The binder, a nanobody, covers a stretch of exposed strand and a neighbouring glycine-rich loop on a DUF6504 domain-containing protein from Bacillota. That surface mixes valines and aromatic rings with charged side chains.

Target sequence: MARLVDRPVERLETGPGGGPRRFRALGRSWTVARVVEVWKDTGCWWAGEGEKVFFRLETACGRLVELYRDQEAGKWFIYRVYD

Starting nanobody: QVQLQESGGGLVQAGGSLRLSCAASGGTSSIKGMAWFRQAPGKAREFAAGIYFRDDSTDYEDSVKGRFTISRDNAKNTMYLQMNSLKPEDTAVYYCAASLLDSARGRYLPEAYQYWGKGTQVTVSS

Predicted starting complex, target first:
Amino acid sequence: MARLVDRPVERLETGPGGGPRRFRALGRSWTVARVVEVWKDTGCWWAGEGEKVFFRLETACGRLVELYRDQEAGKWFIYRVYD
Amino acid sequence: QVQLQESGGGLVQAGGSLRLSCAASGGTSSIKGMAWFRQAPGKAREFAAGIYFRDDSTDYEDSVKGRFTISRDNAKNTMYLQMNSLKPEDTAVYYCAASLLDSARGRYLPEAYQYWGKGTQVTVSS
Repeated sequence: MARLVDRPVERLETGPGGGPRRFRALGRSWTVARVVEVWKDTGCWWAGEGEKVFFRLETACGRLVELYRDQEAGKWFIYRVYD
Repeated sequence: QVQLQESGGGLVQAGGSLRLSCAASGGTSSIKGMAWFRQAPGKAREFAAGIYFRDDSTDYEDSVKGRFTISRDNAKNTMYLQMNSLKPEDTAVYYCAASLLDSARGRYLPEAYQYWGKGTQVTVSS
């Protein structure tokens, strides 16, 4: 089951190329075990959102999560968490 | 761990040609695609050319289409970039990058690449 959360990431470390390696979100720390997919998509243009780079990640605890980085502001969000 | 080593950079006159090589070593069987990115002074690192290993499909940034050709020699774990009709705006550090991602989605994005070489300078004089 996937739960849409769309909340800020408080701190994030990147690897070579700029992909996420470790981050803090939803009151806990997350470690990326494997990047599954990366893609660019457009946010809600009617709400003024620009392009986002999305990451589907397998985390060390076994949960699959999705993050995105807002291209314009460089800010990171945890978008979706899977059970 | 995958290691990437670029070679073949240098100084060349406009209209000339260069061939870049990227030798991969380590756990190379896990690599699903490779690409060349370039970074001109004062600019962001940008995709130039890529090759996806599942089907050998290639892709090119618009400004290099028809002039650059990416290829690989799987037996030698080496990727090449043949650069013809070089222009001064091609001046940049060229980076070899390797991706473990099984999807071709997002292959233009540096974030899709887990291993990077140190880069090789290409300078095109007018």

All structures and effects on binding described here come from computer predictions of the interface, not from measurements. Numbering runs sequentially along each chain, with no antibody scheme. Every mutation is in the binder's CDR3 loop, and each mutant is compared with the baseline, the best design up to that point.

## Leu101Trp

Should I expect Leu101Trp to leave binding intact, or change it? Change it, much for the worse, the prediction says. Leu101 lies along the target's strand from Val35 to Val38, whereas the tryptophan mutant cannot be placed on the target with confidence. The large, rigid ring probably has no room here.

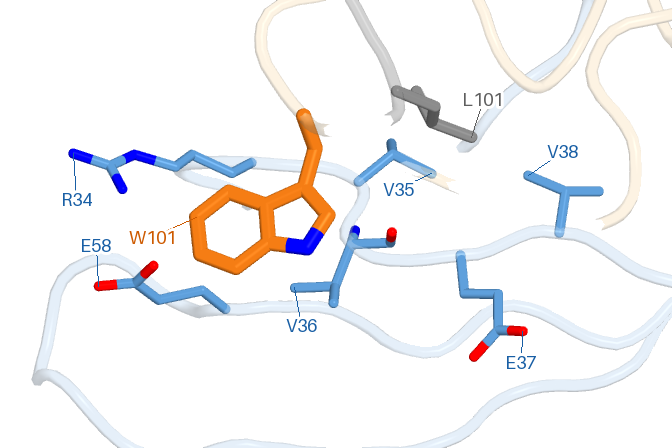
Leu101Trp beside target residues Arg34 to Val38, with the old side chain gray, the new one orange and the target's residues blue. In every panel, a dashed line is a polar contact in that particular model; the text follows the consensus of the predictions, so the two can differ.

## Leu101Ala

Does Leu101Ala make the binder bind better? Yes, predicted binding goes up. Alanine only grazes the target's Val35 to Glu37, but the binder's Leu100 now rests against target Arg34 and hydrogen-bonds to it through the backbone. A smaller side chain may let the loop settle closer to the strand. Ala101 joins the baseline.

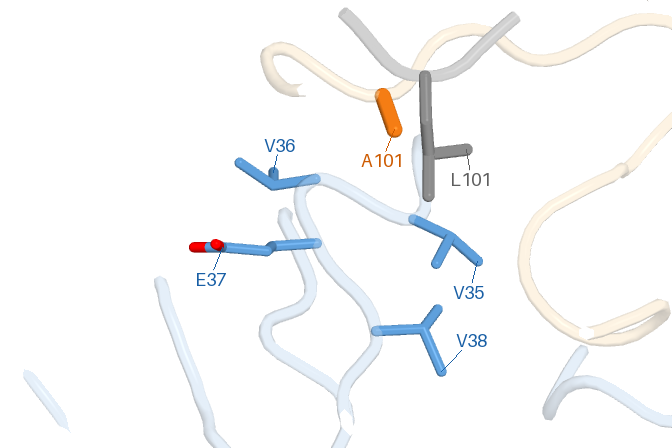
Leu101Ala with the target's Val35, Val36, Glu37 and Val38.

## Arg105Ser

Compared with the baseline, does Arg105Ser improve binding? No, modelled binding declines. Arg105 forms a salt bridge with the target's Glu37 and leans on Trp39, while serine merely brushes Val38 and Trp39. The binder's Ser103 also loses its hydrogen bond to Glu37. Arginine's reach and positive charge seem to suit this acidic spot.

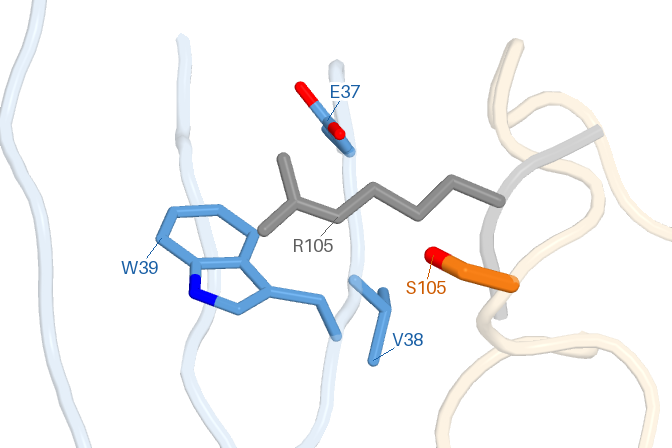
Arg105Ser with the target's Glu37, Val38 and Trp39.

## Tyr113Arg

Is Tyr113Arg likely to preserve binding, or alter it? Predicted binding becomes far worse. Tyr113 makes only glancing contact with the target's Gly17, yet the arginine mutant has no reliable bound position. So slight a contact does not explain the loss, and the tyrosine may instead support the loop's shape.

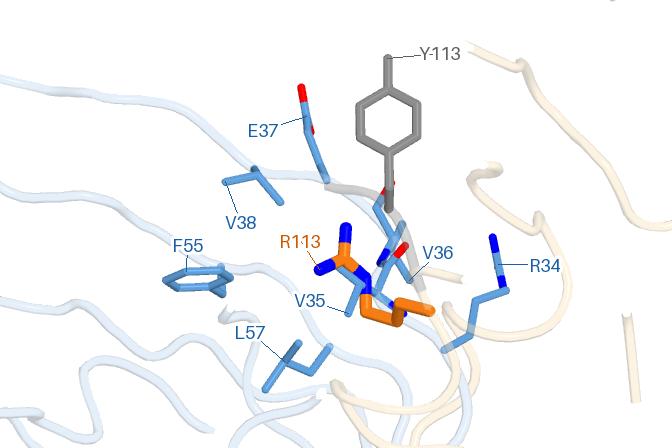
Tyr113Arg overlaid on the baseline's pose, with target residues Arg34 to Val38, Phe55 and Leu57.

## Gly106Asp

Does Gly106Asp strengthen binding? No, the mutant is predicted to bind much worse. Glycine just skims the target's Val38, whereas aspartate reaches Trp39 and hydrogen-bonds to the backbone of Lys40. However, the binder's Leu100 loses its hold on target Arg34. A side chain here may shift the loop, costing more than the new contacts repay.

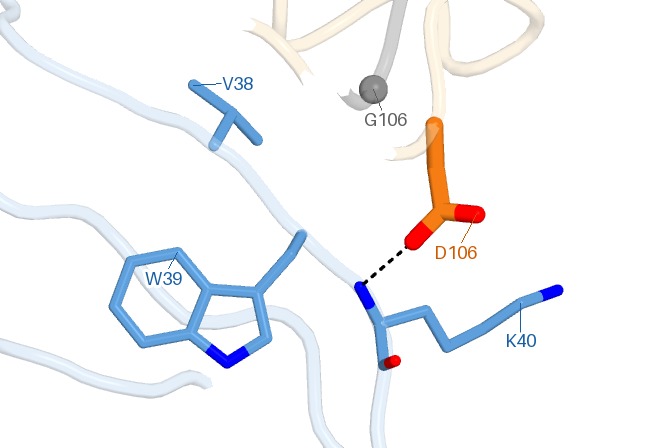
Gly106Asp with the target's Val38, Trp39 and Lys40.

## Tyr113Asn

Does the Tyr113Asn version improve on the baseline? No, computed binding declines sharply. Where tyrosine lightly meets the target's Gly17, asparagine leaves the whole binding arrangement uncertain. A small polar group does no better than a long charged one, suggesting that the ring matters.

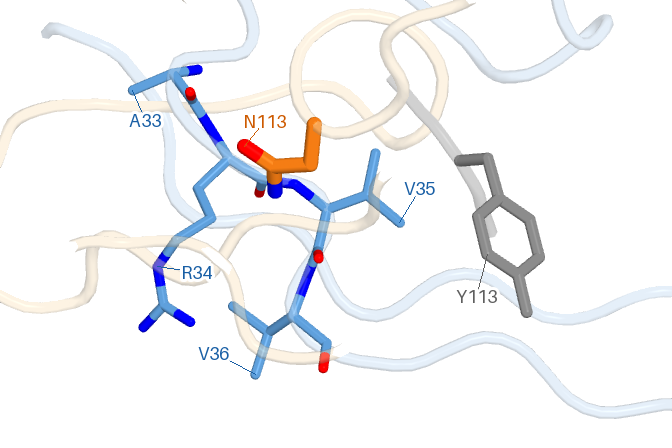
Tyr113Asn overlaid on the baseline's pose, with target residues Ala33 to Val36.

## Glu111Gln

Should I expect Glu111Gln to leave binding as it is, or change it? Change it, for the worse, in the model. Glutamine keeps the backbone hydrogen bond to the target's Gly17 and the contacts with Gly18, Gly19 and Phe55, but gives up the salt bridge to Arg69. The two side chains are nearly the same shape, so the missing charge is the likely cause.

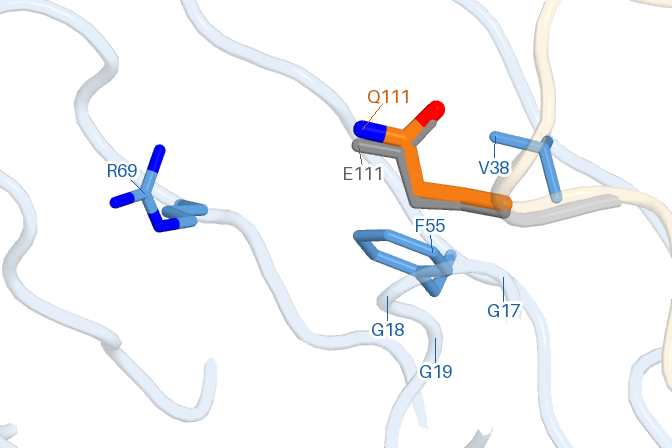
Glu111Gln with the target's Gly17 to Gly19, Phe55 and Arg69.

## Glu111Trp

Does Glu111Trp give tighter binding? No, predicted binding is far worse. Tryptophan still covers the target's Gly18, Gly19 and Phe55 and adds Val38 and Val53, but both the Arg69 salt bridge and the Gly17 backbone bond disappear. Extra hydrophobic contact apparently cannot replace these polar links.

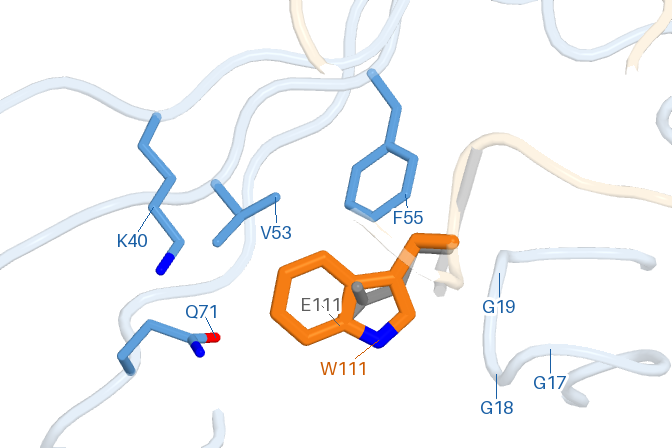
Glu111Trp with the target's Gly17 to Gly19, Val53 and Phe55.

## Asp102Ser

Against the baseline, is binding improved with Asp102Ser? No, it is predicted to decline. Serine retains the backbone hydrogen bond to the target's Val36, but loses aspartate's other contact with that valine and its salt bridge to Arg34. A negative charge seems useful beside this arginine.

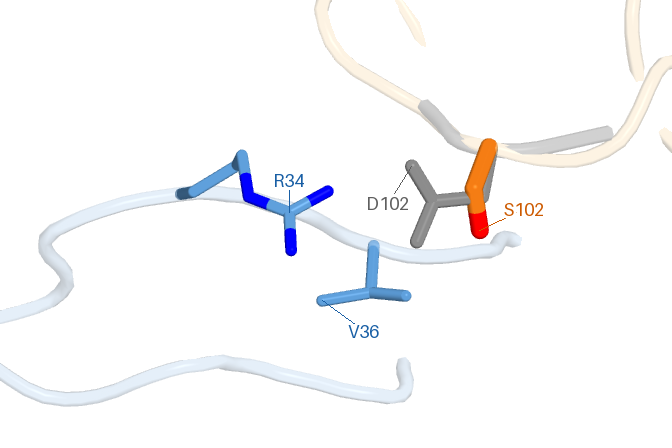
Asp102Ser with the target's Arg34 and Val36.

## Ala112Val

Will Ala112Val leave binding intact, or change it? Change it, for the better, according to the prediction. Both residues sit against the target's Val38, and the binder's Ala101 now also fits against Val36. Valine's two extra methyl groups probably fill this hydrophobic contact more fully. Val112 is carried forward alongside Ala101.

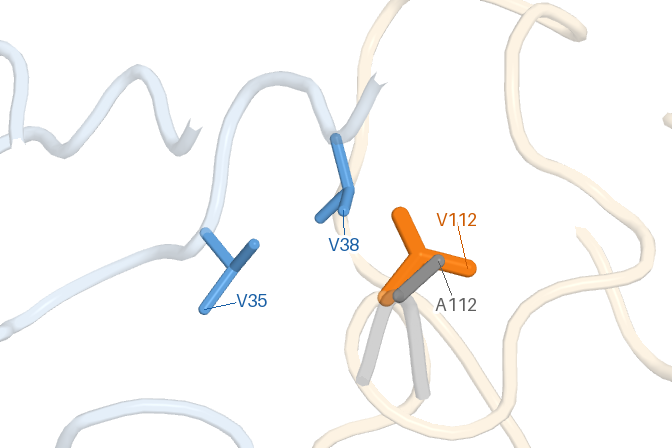
Ala112Val with the target's Val35 and Val38.

## Asp102Ile

Does Asp102Ile help the binder bind? No, modelled binding is much worse. Isoleucine keeps neither the salt bridge to the target's Arg34 nor the backbone bond to Val36, and the binder's Leu100 loses its hydrogen bond to Arg34. Serine gives up the charge, but this branched, oily residue seems to disturb the backbone pairing as well.

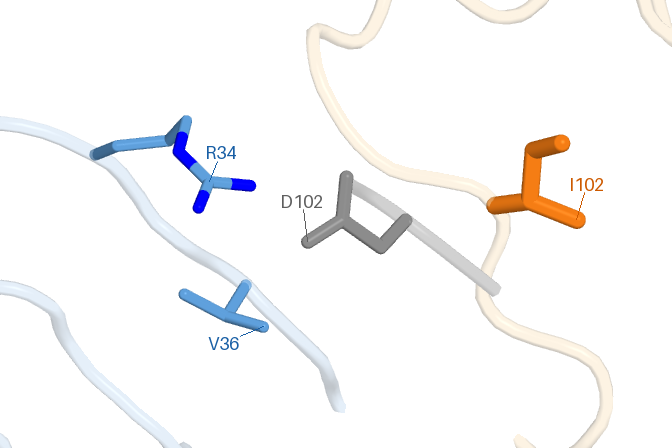
Asp102Ile with the target's Arg34 and Val36.

## Gly106Ala

Does the Gly106Ala version bind better than the baseline? No, predicted binding falls steeply. Alanine skims the target's Val38 just as glycine does, but the binder's Ala101 comes away from Val36, and its Leu109 from Val38. With aspartate also poorly tolerated, the loop may need a backbone turn or a close fit that only glycine allows.

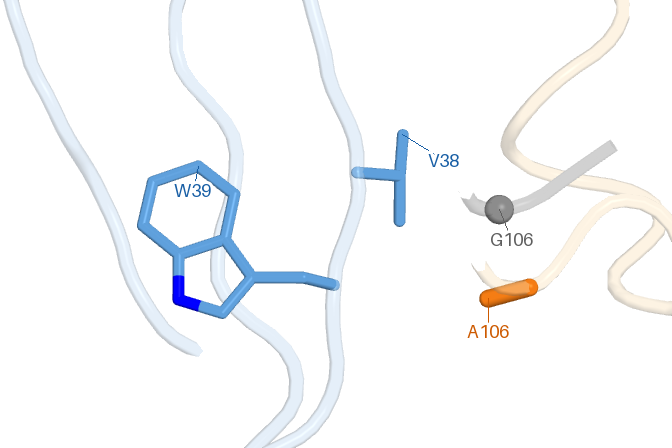
Gly106Ala with the target's Val38 and Trp39.

## Tyr108Arg

Should I expect Tyr108Arg to preserve binding, or shift it? Shift it, for the better, in the prediction. Neither residue stays in contact with the target, although the binder's Gln114 gains a hydrogen bond to the backbone of target Ala33. The benefit looks indirect, and the contacts do not reveal how it arises. Arg108 joins Ala101 and Val112 in the baseline.

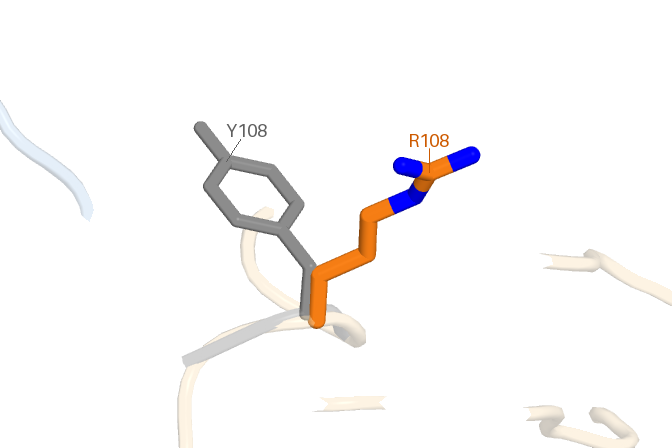
Tyr108Arg, with no target residue near enough to be drawn.

## Tyr113Met

Does Tyr113Met raise binding? No, the mutant is predicted to bind worse. Methionine loses the faint contact with the target's Gly17. The binder's Arg45 and Gln114 also lose contacts with target Pro16 and Val35 respectively, though Gln114 gains a hydrogen bond to Arg21. A flexible hydrophobic chain may be only a partial substitute for the ring.

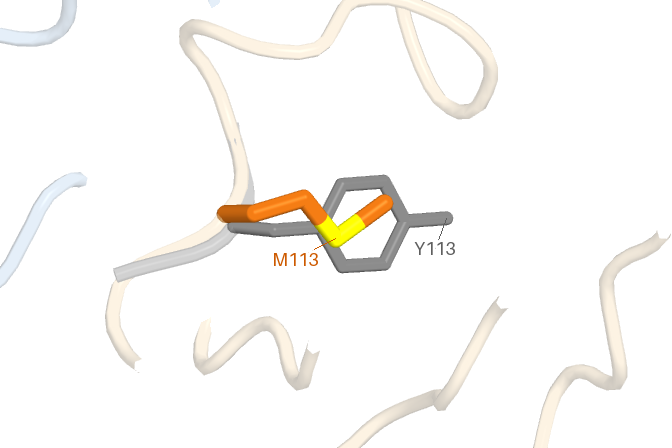
Tyr113Met, with no target residue close enough to appear.

## Tyr113Thr

Compared with the baseline, is Tyr113Thr an improvement? No, computed binding declines greatly. Tyrosine only brushes the target's Gly17, but with threonine the model finds no convincing way to dock the binder. This short, branched residue presumably cannot supply the support that tyrosine gives.

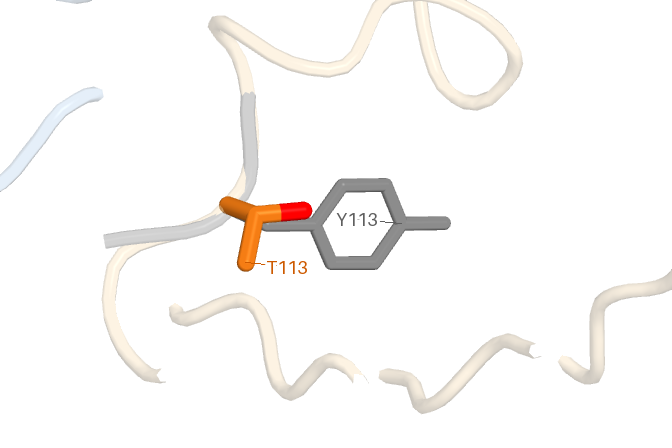
Tyr113Thr, with no target residue within drawing range.

## Ala101Leu

Is Ala101Leu likely to leave binding intact, or change it? Change it, much for the worse, the model says. The restored leucine spans the target's Val35 to Val38, where alanine meets just Val36. Yet the binder's Arg45, Leu100 and Ser103 lose contacts with target Pro16, Arg34 and Glu37 respectively. Bulk here seems to hold the rest of the binder away.

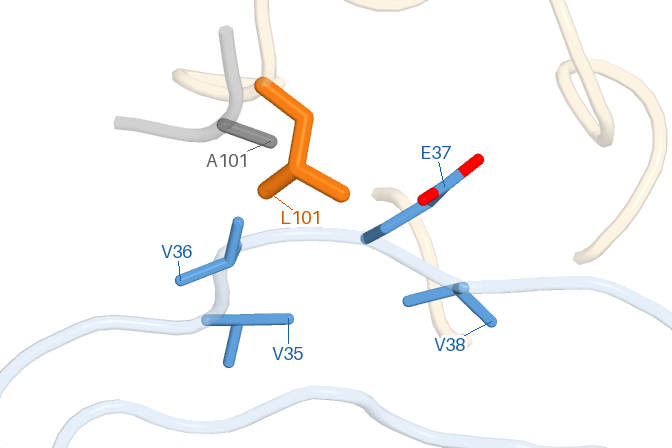
Ala101Leu with target residues Val35 to Val38.

## Tyr113His

Does Tyr113His make the binder bind better? No, predicted binding stays about the same. Histidine keeps the light contact with the target's Gly17. The binder's Asp102 gains a backbone bond to target Val36, while its Arg45 loses the bond to Pro16. As the only replacement to match tyrosine, histidine points to a need for a flat aromatic ring. The baseline keeps Tyr113.

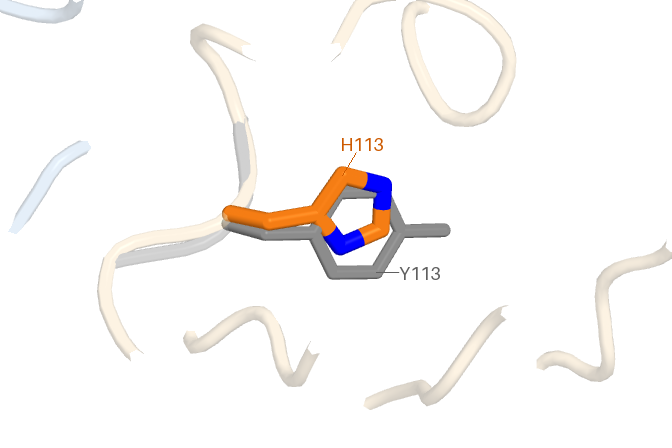
Tyr113His, with no target residue near enough to be shown.

## Gly106Ala with Arg108 present

Against the baseline that now carries Arg108, does Gly106Ala improve binding? No, modelled binding again drops sharply. Alanine grazes the target's Trp39 as well as Val38, but the binder's Leu109 leaves Val38 and its Gln114 loses the bond to target Ala33. Even one methyl group appears to unsettle the loop in both backgrounds.

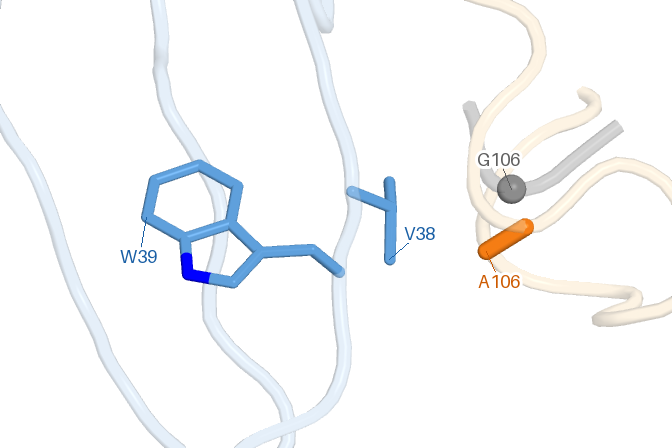
Gly106Ala with the target's Val38 and Trp39.

## Arg105Ser with Val112 and Arg108 present

Should I expect Arg105Ser to leave binding intact in this baseline, or change it? Change it, for the worse, by prediction. Serine hydrogen-bonds to the target's Glu37 and removes a positive charge from near Arg56, but forfeits the salt bridge and the Trp39 contact. Those interactions apparently outweigh any repulsion that arginine brings.

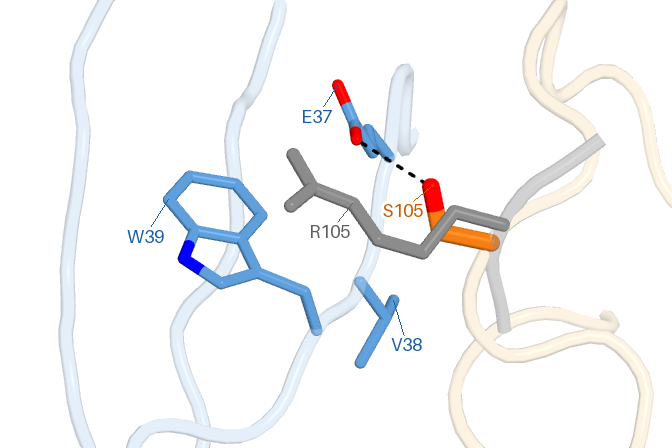
Arg105Ser with the target's Glu37, Val38 and Trp39.

## The best design

The best design overall carries Leu101Ala, Ala112Val and Tyr108Arg. Its interface is modelled with confidence, and it is predicted to bind far better than the starting nanobody.

Final sequence: QVQLQESGGGLVQAGGSLRLSCAASGGTSSIKGMAWFRQAPGKAREFAAGIYFRDDSTDYEDSVKGRFTISRDNAKNTMYLQMNSLKPEDTAVYYCAASLADSARGRRLPEVYQYWGKGTQVTVSS

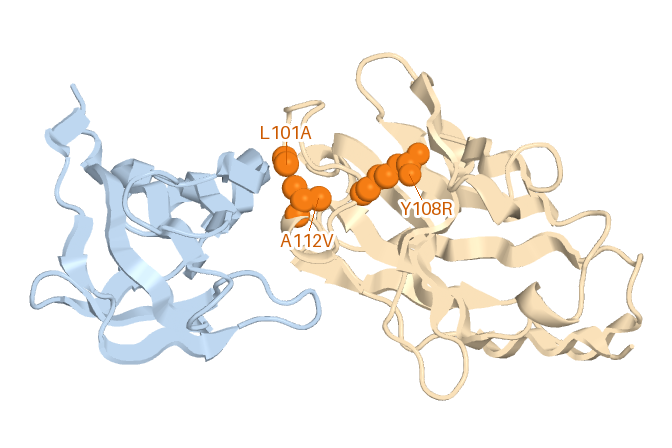
The whole final complex, with the target pale blue, the binder pale orange and the side chains that differ from the start as orange spheres.

## What this target wants from a binder

The predictions favor a CDR3 lying close along the target's strand from Ala33 to Lys40. The binder's Leu100 and Gln114 hold the Arg34 end, Ser103 and Arg105 engage Glu37, and Leu109 and Val112 cover Val38. The target's Pro16 to Gly19 loop is met by the binder's Glu111 and its framework residues Arg45 and Trp116.

Within the binder, the favored side chains are a small one at 101, a modest hydrophobic one at 112 and a long positive one at 105. Acidic residues do best at 102 and 111, probably by complementing the target's Arg34 and Arg69, although neither salt bridge shows up in the final model. Glycine is preferred at 106, tyrosine or histidine at 113, and arginine over tyrosine at 108, even though these positions have little or no contact with the target.

The predictions argue against bulk at 101, a side chain at 106, losing the ring at 113 and removing the charge at 102, 105 or 111. They also disfavor gaining contacts at one position when the price is a poorer fit for the rest of the loop.